Mutating a minibinder against a bacterial SnoaL-like protein

The surface that the binder covered on this bacterial SnoaL-like domain-containing protein combined one face of a helix with neighboring strands and loops. It offered aromatic and aliphatic side chains to pack against, alongside polar groups available for hydrogen bonds. All structures here were modeled, so every effect on binding is a prediction rather than a measurement.

Target sequence: MSTAATDEAAVRELHRGFIDANKVGDVAFLKAHMVPGDKLIWDNLNKSVYIGLDHICRLWEYLRYVSGGVPAQVEVWDEQVHVVGDLAWVHAMMRFQADFGPVGKVDMPSRETEIWQRIDGEWKMVHFHCSIHEPEGAEGGL

Starting binder, 72 residues: MSEKEVHLRYFFASMDFAANGDEPIEEFYEAIEELEKKSPEKFKELAEETDSIKDPKEFFEELKKFLREVNK

This is the structural model for those sequences.
């Protein structure tokens, strides 16, 4: 049986891997570490809700395509990881900056939450939420 | 303020199209940029006419309609 400290380290490593995957649209990471099927609920930066891993894979493939493979800059800070049994959650402040070529450039200060569940001995992300953080004077908000 | 948001709202709509497996829509971004550069008054009109639209797909349909009318 894992300890809370061991589990926290594992989830923190997965969170950092997720951030790295997000920079480059690494669909292999999604397939390896997100829960398959409709259990995955993804509240995207564009304020849309996507249900199911296939939607996110198509989205990341698209974003990687329009960026010409150029990585995004992703800053995270104030990361918190909490574990209770087979559930964990991560919260972080985030700034996502990318050049998506013909569909535009973005600079999005935001907040993100990840919910991870241990399923068959492996941590899988079951929920992602990202909301635009609009401090006074911020650009890119709606 | 609403003029700044046209580009962002276009990008947001394009994400939905991609996630849902719809056709790519990147060709309209160039039309938006050209409109903003060459006809700021028409670009302001676009921003004003779409300002109340909250649904990204509805926004994109109105954007397409506006751009077709401008290019007549």
């Amino acid at each position: 049986m894992s300890t809370a400290a061991t589990d926290e380290a594992a989830v923190r490593e997965l969170h950092r891997g997720f951030i790295d995957a997000n920079k480059v649209g690494d669909v292999a990471f999604l397939k390896a570490h997100m829960v398959p099927g409709d259990k995955l609920i993804w509240d995207n930066l564009n304020k849309s809700v996507y249900i199911g891993l296939d939607h996110i894979c198509r989205l990341w493939e698209y974003l990687r395509y329009v960026s010409g493979g150029v990585p995004a800059q992703v800053e995270v800070w104030d990361e918190q990881v909490h574990v209770v049994g087979d559930l964990a959650w991560v919260h972080a402040m985030m700034r996502f900056q990318a050049d998506f070529g013909p569909v535009g450039k973005v600079d999005m200060p935001s907040r993100e939450t990840e919910i991870w569940q241990r399923i068959d001995g492996e941590w899988k992300m079951v929920h992602f939420h990202c909301s635009i953080h609009e401090p006074e004077g911020a650009e890119g908000g709606l | 303020m609403s003029e700044k948001e046209v580009h962002l709202r276009y990008f947001f709509a394009s994400m939905d199209f991609a996630a849902n497996g719809d056709e790519p829509i990147e060709e309209f971004y160039e039309a938006i940029e050209e409109l903003e550069k060459k006809s700021p008054e028409k670009f302001k009109e676009l921003a004003e006419e779409t300002d109340s639209i909250k649904d990204p797909k509805e926004f994109f349909e109105e954007l397409k309609k506006f751009l077709r009318e401008v290019n007549k």

At the outset, the binder's first helix made most of the contacts. Its Phe11 lay against target Leu63, Phe100, Val103 and Val106, while its Asp16 hydrogen-bonded to target Asn46, Ser48 and Tyr50. Each variant was built by mutating the current lead, the best binder so far, and was compared with it.

The first variant, p.Leu8Tyr/p.Asp16Ser, sharply lowered predicted binding. In the first helix, Leu8 had packed against target Met108 and Leu142, and Asp16 had bonded to three polar partners. Serine is shorter and uncharged, and tyrosine needs more room than leucine, so either could have been responsible. The variant could not be placed reliably on the target, and the starting design stayed.

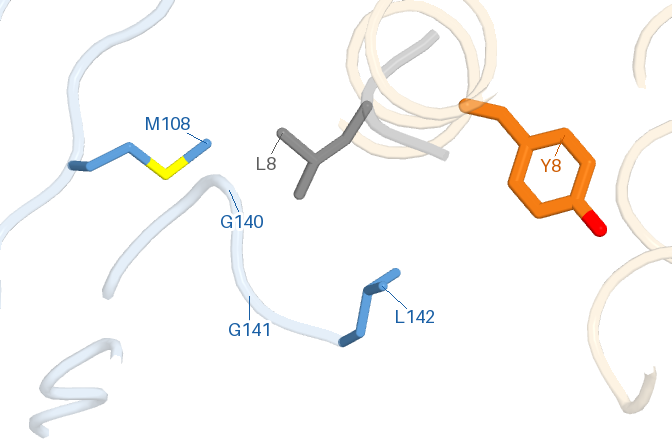
p.Leu8Tyr near target Met108 and Leu142, overlaid on the earlier pose, with the old side chain gray, the new one orange and target residues blue. Here and below, any dashes link polar atoms that lie close in one sampled model; the text counts only contacts that most of the models share.

With p.His7Glu/p.Gly21Ser, predicted binding came out stronger. His7, in the first helix, had made no lasting contact, whereas Glu7 rested against target Gly104. Ser21, in the following loop, only grazed target Arg58, as glycine had. The binder also gained contacts with target His55, Leu59 and Tyr62 and lost some with Leu63 and Val103, suggesting a shift in seating. Neither mutation could be credited alone, and both were carried forward.

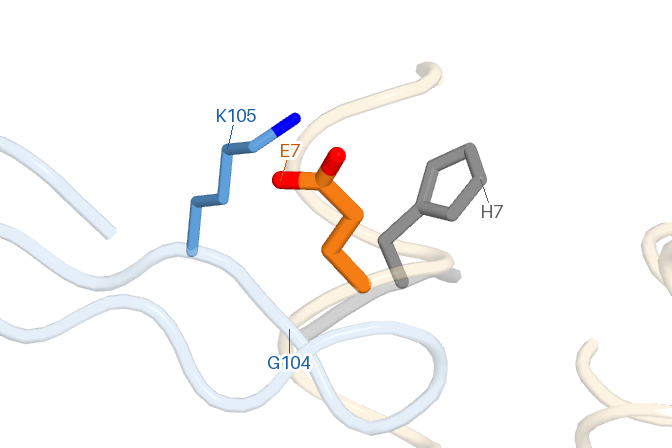
p.His7Glu beside target Gly104 and Lys105.

Once p.Asp16His/p.Ala19Asn was introduced, the design was predicted to be a much weaker binder. No dependable pose emerged. Histidine probably could not reproduce the bonds from Asp16 to target Asn46, Ser48 and Tyr50, and asparagine may have crowded the spot where Ala19 met target Tyr50 and His55. The pair was dropped.

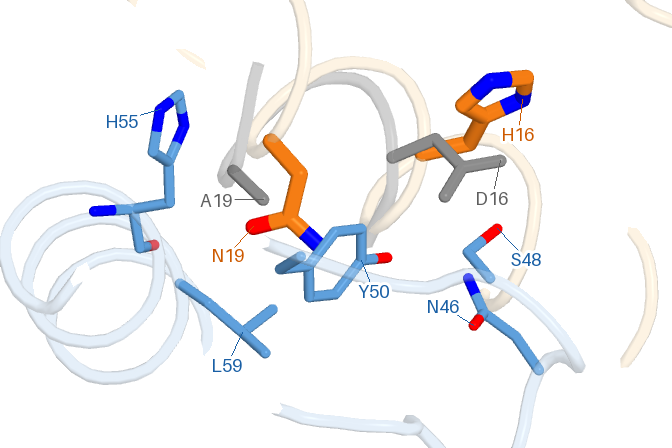
p.Asp16His and p.Ala19Asn, overlaid on the earlier pose, among target Asn46, Ser48, Tyr50, His55 and Leu59.

The mutation p.Met15Thr was predicted to enhance affinity. Met15, in the first helix, had packed against target Leu45, Asn46 and Leu59. Threonine kept the Leu59 contact and added hydrogen bonds to target Asn44 and Tyr50. A compact side chain with both a methyl and a hydroxyl plausibly suited this border between greasy and polar surfaces. Thr15 joined the current lead.

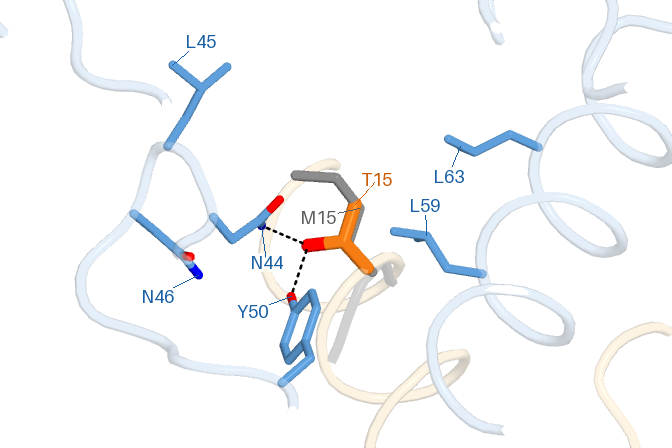
p.Met15Thr among target Asn44, Leu45, Asn46, Tyr50 and Leu59.

After p.Asp16Pro/p.Ala18Leu, the binder was expected to hold the target far more loosely, and it had no convincing pose. Proline removed the Asp16 carboxylate and, lacking an amide hydrogen, tends to disrupt helices. Leucine added bulk where Ala18 had sat against target Leu59 and Tyr62. Either change could have unseated the first helix, and neither was kept.

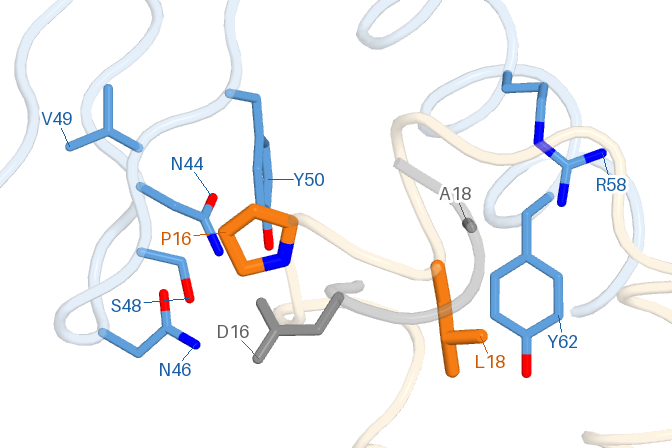
p.Asp16Pro and p.Ala18Leu, overlaid on the earlier pose, near target Asn46, Ser48, Tyr50, Arg58 and Tyr62.

For p.Tyr10Phe/p.Asn20Arg/p.Asp22Glu/p.Ile25Tyr, predicted binding went up. Phe10 kept tyrosine's contact with target Val103, and Glu22, like aspartate, only brushed target Arg58. At the end of the first helix, Arg20 gave up asparagine's hydrogen bond to target His55 but reached the backbone of target Val49 while lying against Tyr50 and His55. In the second helix, Ile25 had touched only target Tyr62, whereas Tyr25 spread across Glu61, Tyr62 and Tyr65. The longer reach and broader ring offered plausible explanations, though neither was tested alone. All four entered the current lead.

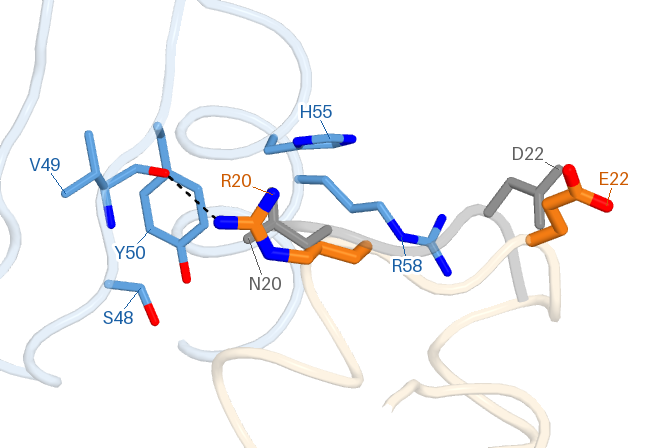
p.Asn20Arg and p.Asp22Glu near target Val49, Tyr50, His55 and Arg58.

With p.Phe12Val/p.Tyr29Phe, modeled binding came out weaker. Phe12, in the first helix, had covered target Asn46, Lys47, Met108 and Ile132, but valine scarcely reached the surface. In the second helix, Phe29 retained tyrosine's contacts with target Tyr65, Val66, Pro102 and Val103 but lost Tyr62. Valine's poor fit in helices or the missing Tyr29 hydroxyl might have mattered. The current lead was unchanged.

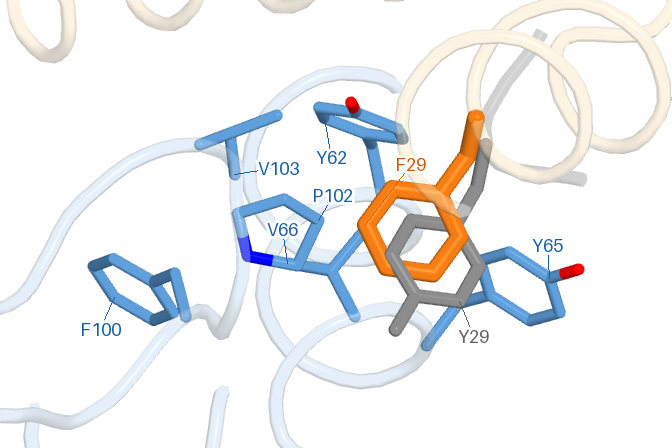
p.Tyr29Phe among target Tyr62, Tyr65, Val66, Pro102 and Val103.

Once p.Glu5Lys/p.Phe12Tyr/p.Ala19Gly/p.Glu30Leu was in place, the model indicated a far weaker binder. Position 5 stayed clear of the target, and Tyr12 kept only target Asn46 among phenylalanine's partners. Gly19 made a backbone hydrogen bond to target His55 but lost alanine's packing against Tyr50, His55 and Leu59. Leu30, in the second helix, could not replace glutamate's hydrogen bond to target Tyr65. These losses may have added up, and the variant was discarded.

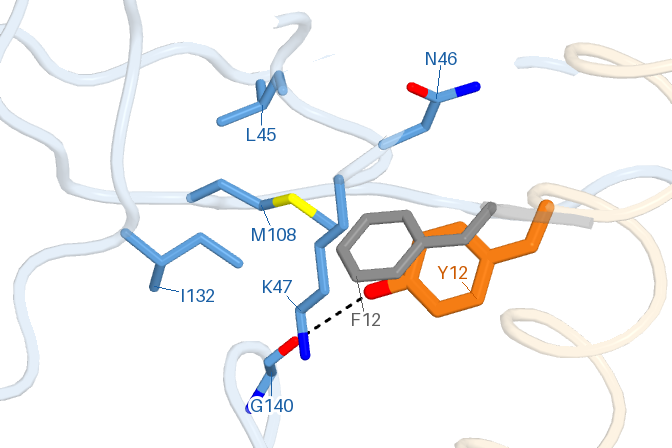
p.Phe12Tyr near target Asn46, Lys47, Met108 and Ile132.

The single mutation p.Ser21Trp was predicted to reduce affinity greatly. Ser21 had hydrogen-bonded to target Arg58 through its backbone, and with tryptophan no reliable complex was found. Since glycine and serine had both been accommodated, the large indole probably crowded the target or distorted the binder's loop. Serine stayed.

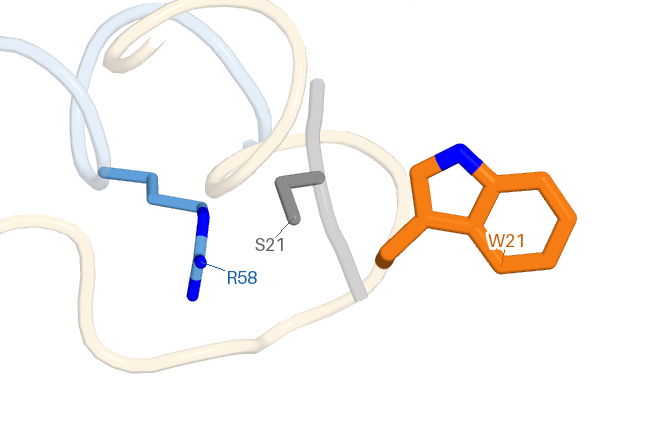
p.Ser21Trp, overlaid on the earlier pose, beside target Arg58.

After p.Lys4Met, the binder was expected to hold on about as tightly as the current lead. Neither side chain, near the start of the first helix, made a persistent target contact, which probably explained why removing the charge mattered little. Lys4 was retained.

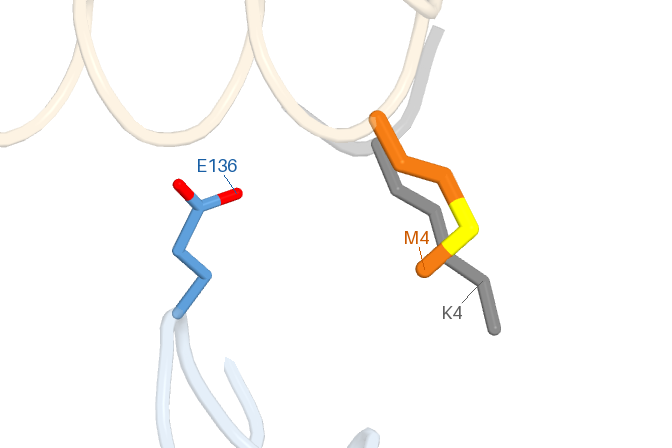
p.Lys4Met with target Glu136.

For p.Ser2Phe, predicted binding stayed put. This position in the binder's amino-terminal tail was away from the target before and after, so the added ring had no partner to pack against. The mutation was not adopted.

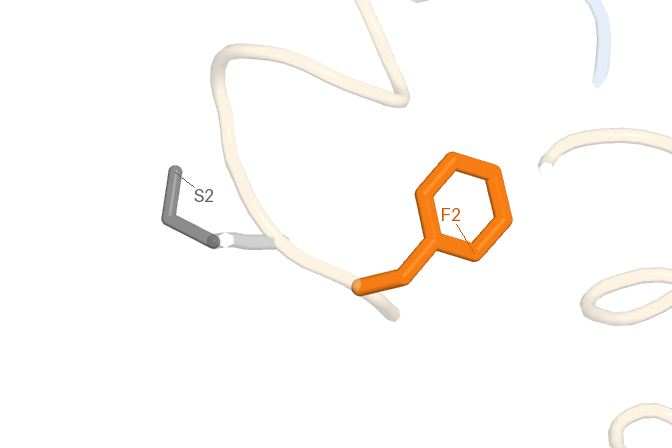
p.Ser2Phe, with the earlier binder overlaid on the new pose and no target residue near enough to draw.

With p.Ala19Ser/p.Tyr25Leu/p.Glu30Gln/p.Ile32Leu, predicted binding came out much weaker. Ser19 gained hydrogen bonds to target Tyr50 and Arg58 but left His55. Leu25 kept tyrosine's partners and added target Arg58, Gln30 lost the bond to target Tyr65, and Leu32 still touched target Pro102. Meanwhile, the binder's Asp16 lost its bond to target Tyr50, and its Thr15 moved off target Leu59. The new contacts apparently did not compensate for disturbing the first helix, and the set was rejected.

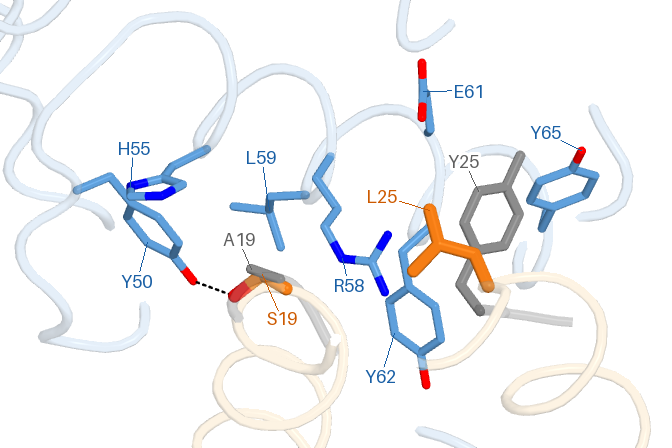
p.Ala19Ser and p.Tyr25Leu along target Tyr50, His55, Arg58, Leu59, Glu61, Tyr62 and Tyr65.

Once p.Glu7Phe/p.Ala19Gly/p.Tyr25Glu/p.Phe43Tyr was introduced, the design became a far weaker binder by prediction, with no trustworthy pose. Glu7 had by then lacked a stable contact, and Phe43, in the third helix, had touched target Pro102. Gly19 removed a packing methyl, while Glu25 replaced a ring with a negative charge near target Glu61, where repulsion was plausible. The causes could not be separated, and none of the four was kept.

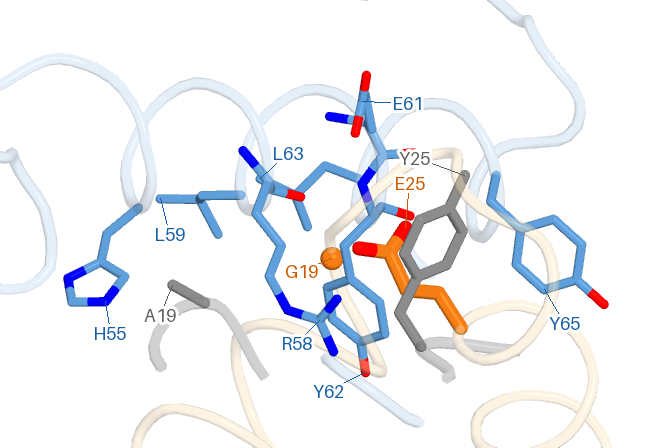
p.Ala19Gly and p.Tyr25Glu, overlaid on the earlier pose, near target His55, Leu59, Glu61, Tyr62 and Tyr65.

The pair p.Ala18Thr/p.Glu36Tyr was neutral for predicted affinity. Thr18 preserved alanine's backbone bond to target Arg58 and its packing on Tyr62, and Tyr36, in the second helix, met target Pro102 as glutamate had. A few contacts elsewhere lapsed, including the bond from binder Glu30 to target Tyr65, suggesting that this bond was dispensable. The current lead stood.

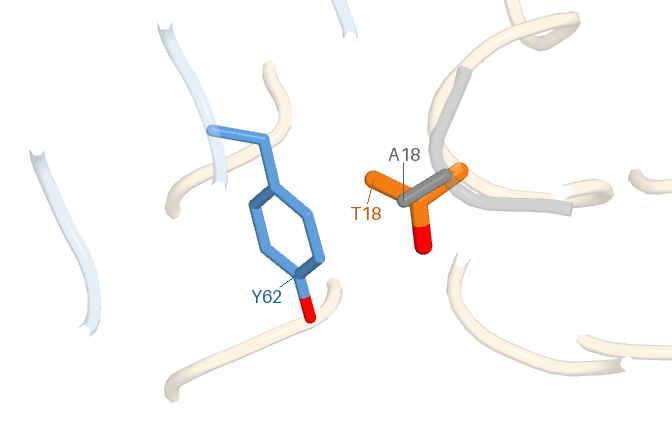
p.Ala18Thr against target Tyr62.

After p.Thr15Ser/p.Glu22Ala/p.Glu36Arg/p.Phe43Met, the modeled grip on the target was much looser. Thr15 had been bonding to target Asn46 and packing against Leu59, whereas Ser15 touched Tyr62 instead. Ala22 lost a marginal contact with target Arg58. Arg36 gained a hydrogen bond to the backbone of target Pro102, but Met43 no longer reached that proline. Losing threonine's methyl or phenylalanine's ring could have contributed, and the variant was set aside.

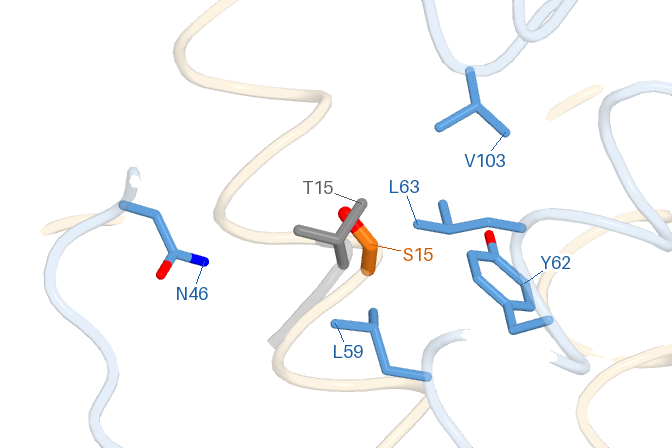
p.Thr15Ser near target Asn46, Leu59 and Tyr62.

For p.Phe12Asn, predicted binding held roughly level. Asparagine kept only target Asn46, giving up Lys47, Met108 and Ile132, so the contacts did not explain the outcome. The ring was apparently not essential, which cautioned against blaming its lost contacts for the earlier valine and tyrosine results. Phe12 remained.

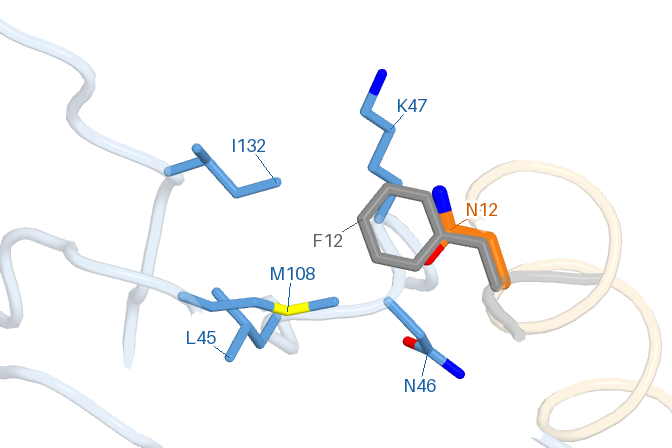
p.Phe12Asn near target Asn46, Lys47, Met108 and Ile132.

With p.Glu36Tyr alone, computed binding came out about equal to that of the current lead. Both side chains rested on target Pro102, and the ring found no additional partner. This also suggested that Thr18 had been roughly neutral in the earlier pair. Glu36 was retained.

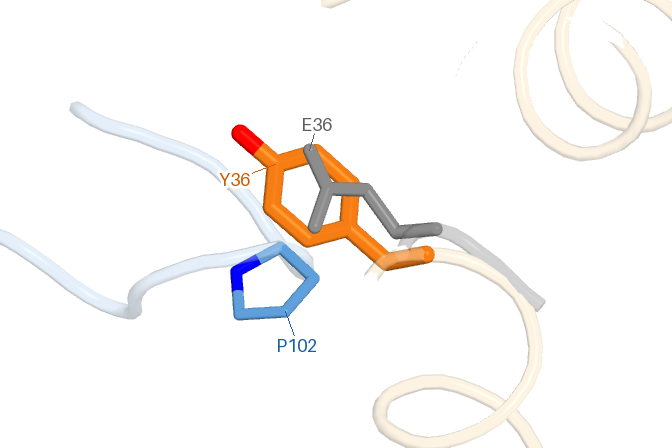
p.Glu36Tyr beside target Pro102.

The best design overall therefore carried p.His7Glu/p.Tyr10Phe/p.Met15Thr/p.Asn20Arg/p.Gly21Ser/p.Asp22Glu/p.Ile25Tyr. It was predicted to bind far better than the starting design, with a confidently modeled interface.

Final binder: MSEKEVELRFFFASTDFAARSEEPYEEFYEAIEELEKKSPEKFKELAEETDSIKDPKEFFEELKKFLREVNK

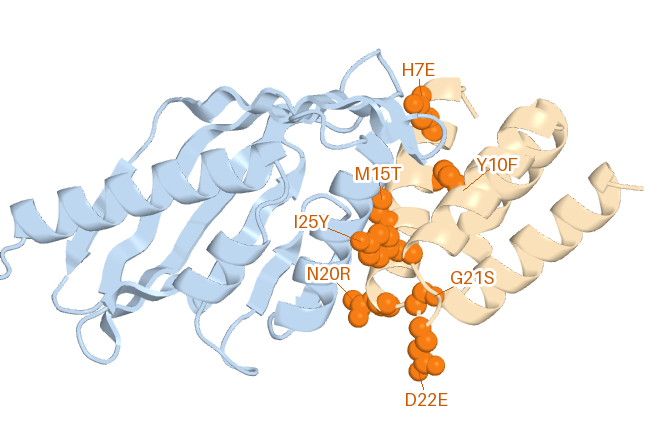
The final complex, with the target pale blue, the binder pale orange and side chains that differ from the start as orange spheres.

For this target, the predictions favored a first helix with compact residues at its center. Binder Thr15, the only mutation to improve predicted binding alone, supplied a hydroxyl for target Asn46 and packing for Leu59. Asp16 bonded to target Ser48 and Tyr50, and Ala19 fitted against Tyr50, His55 and Leu59. Every replacement at binder position 16 or 19 fared badly, though always alongside other mutations.

Around this center, the favored design placed Arg20 within reach of the target's Val49 backbone, Phe11 against the hydrophobic patch of target Phe100, Val103, Val106 and Met108, and aromatic rings at 25 and 29 over target Tyr62 and Tyr65. The models argued against bulk at binder position 21 and, less directly, against proline at 16 or a negative charge at 25. Position 12 tolerated asparagine, while the hydrophobic or aromatic substitutions tried at 2, 4 and 36 brought no predicted gain.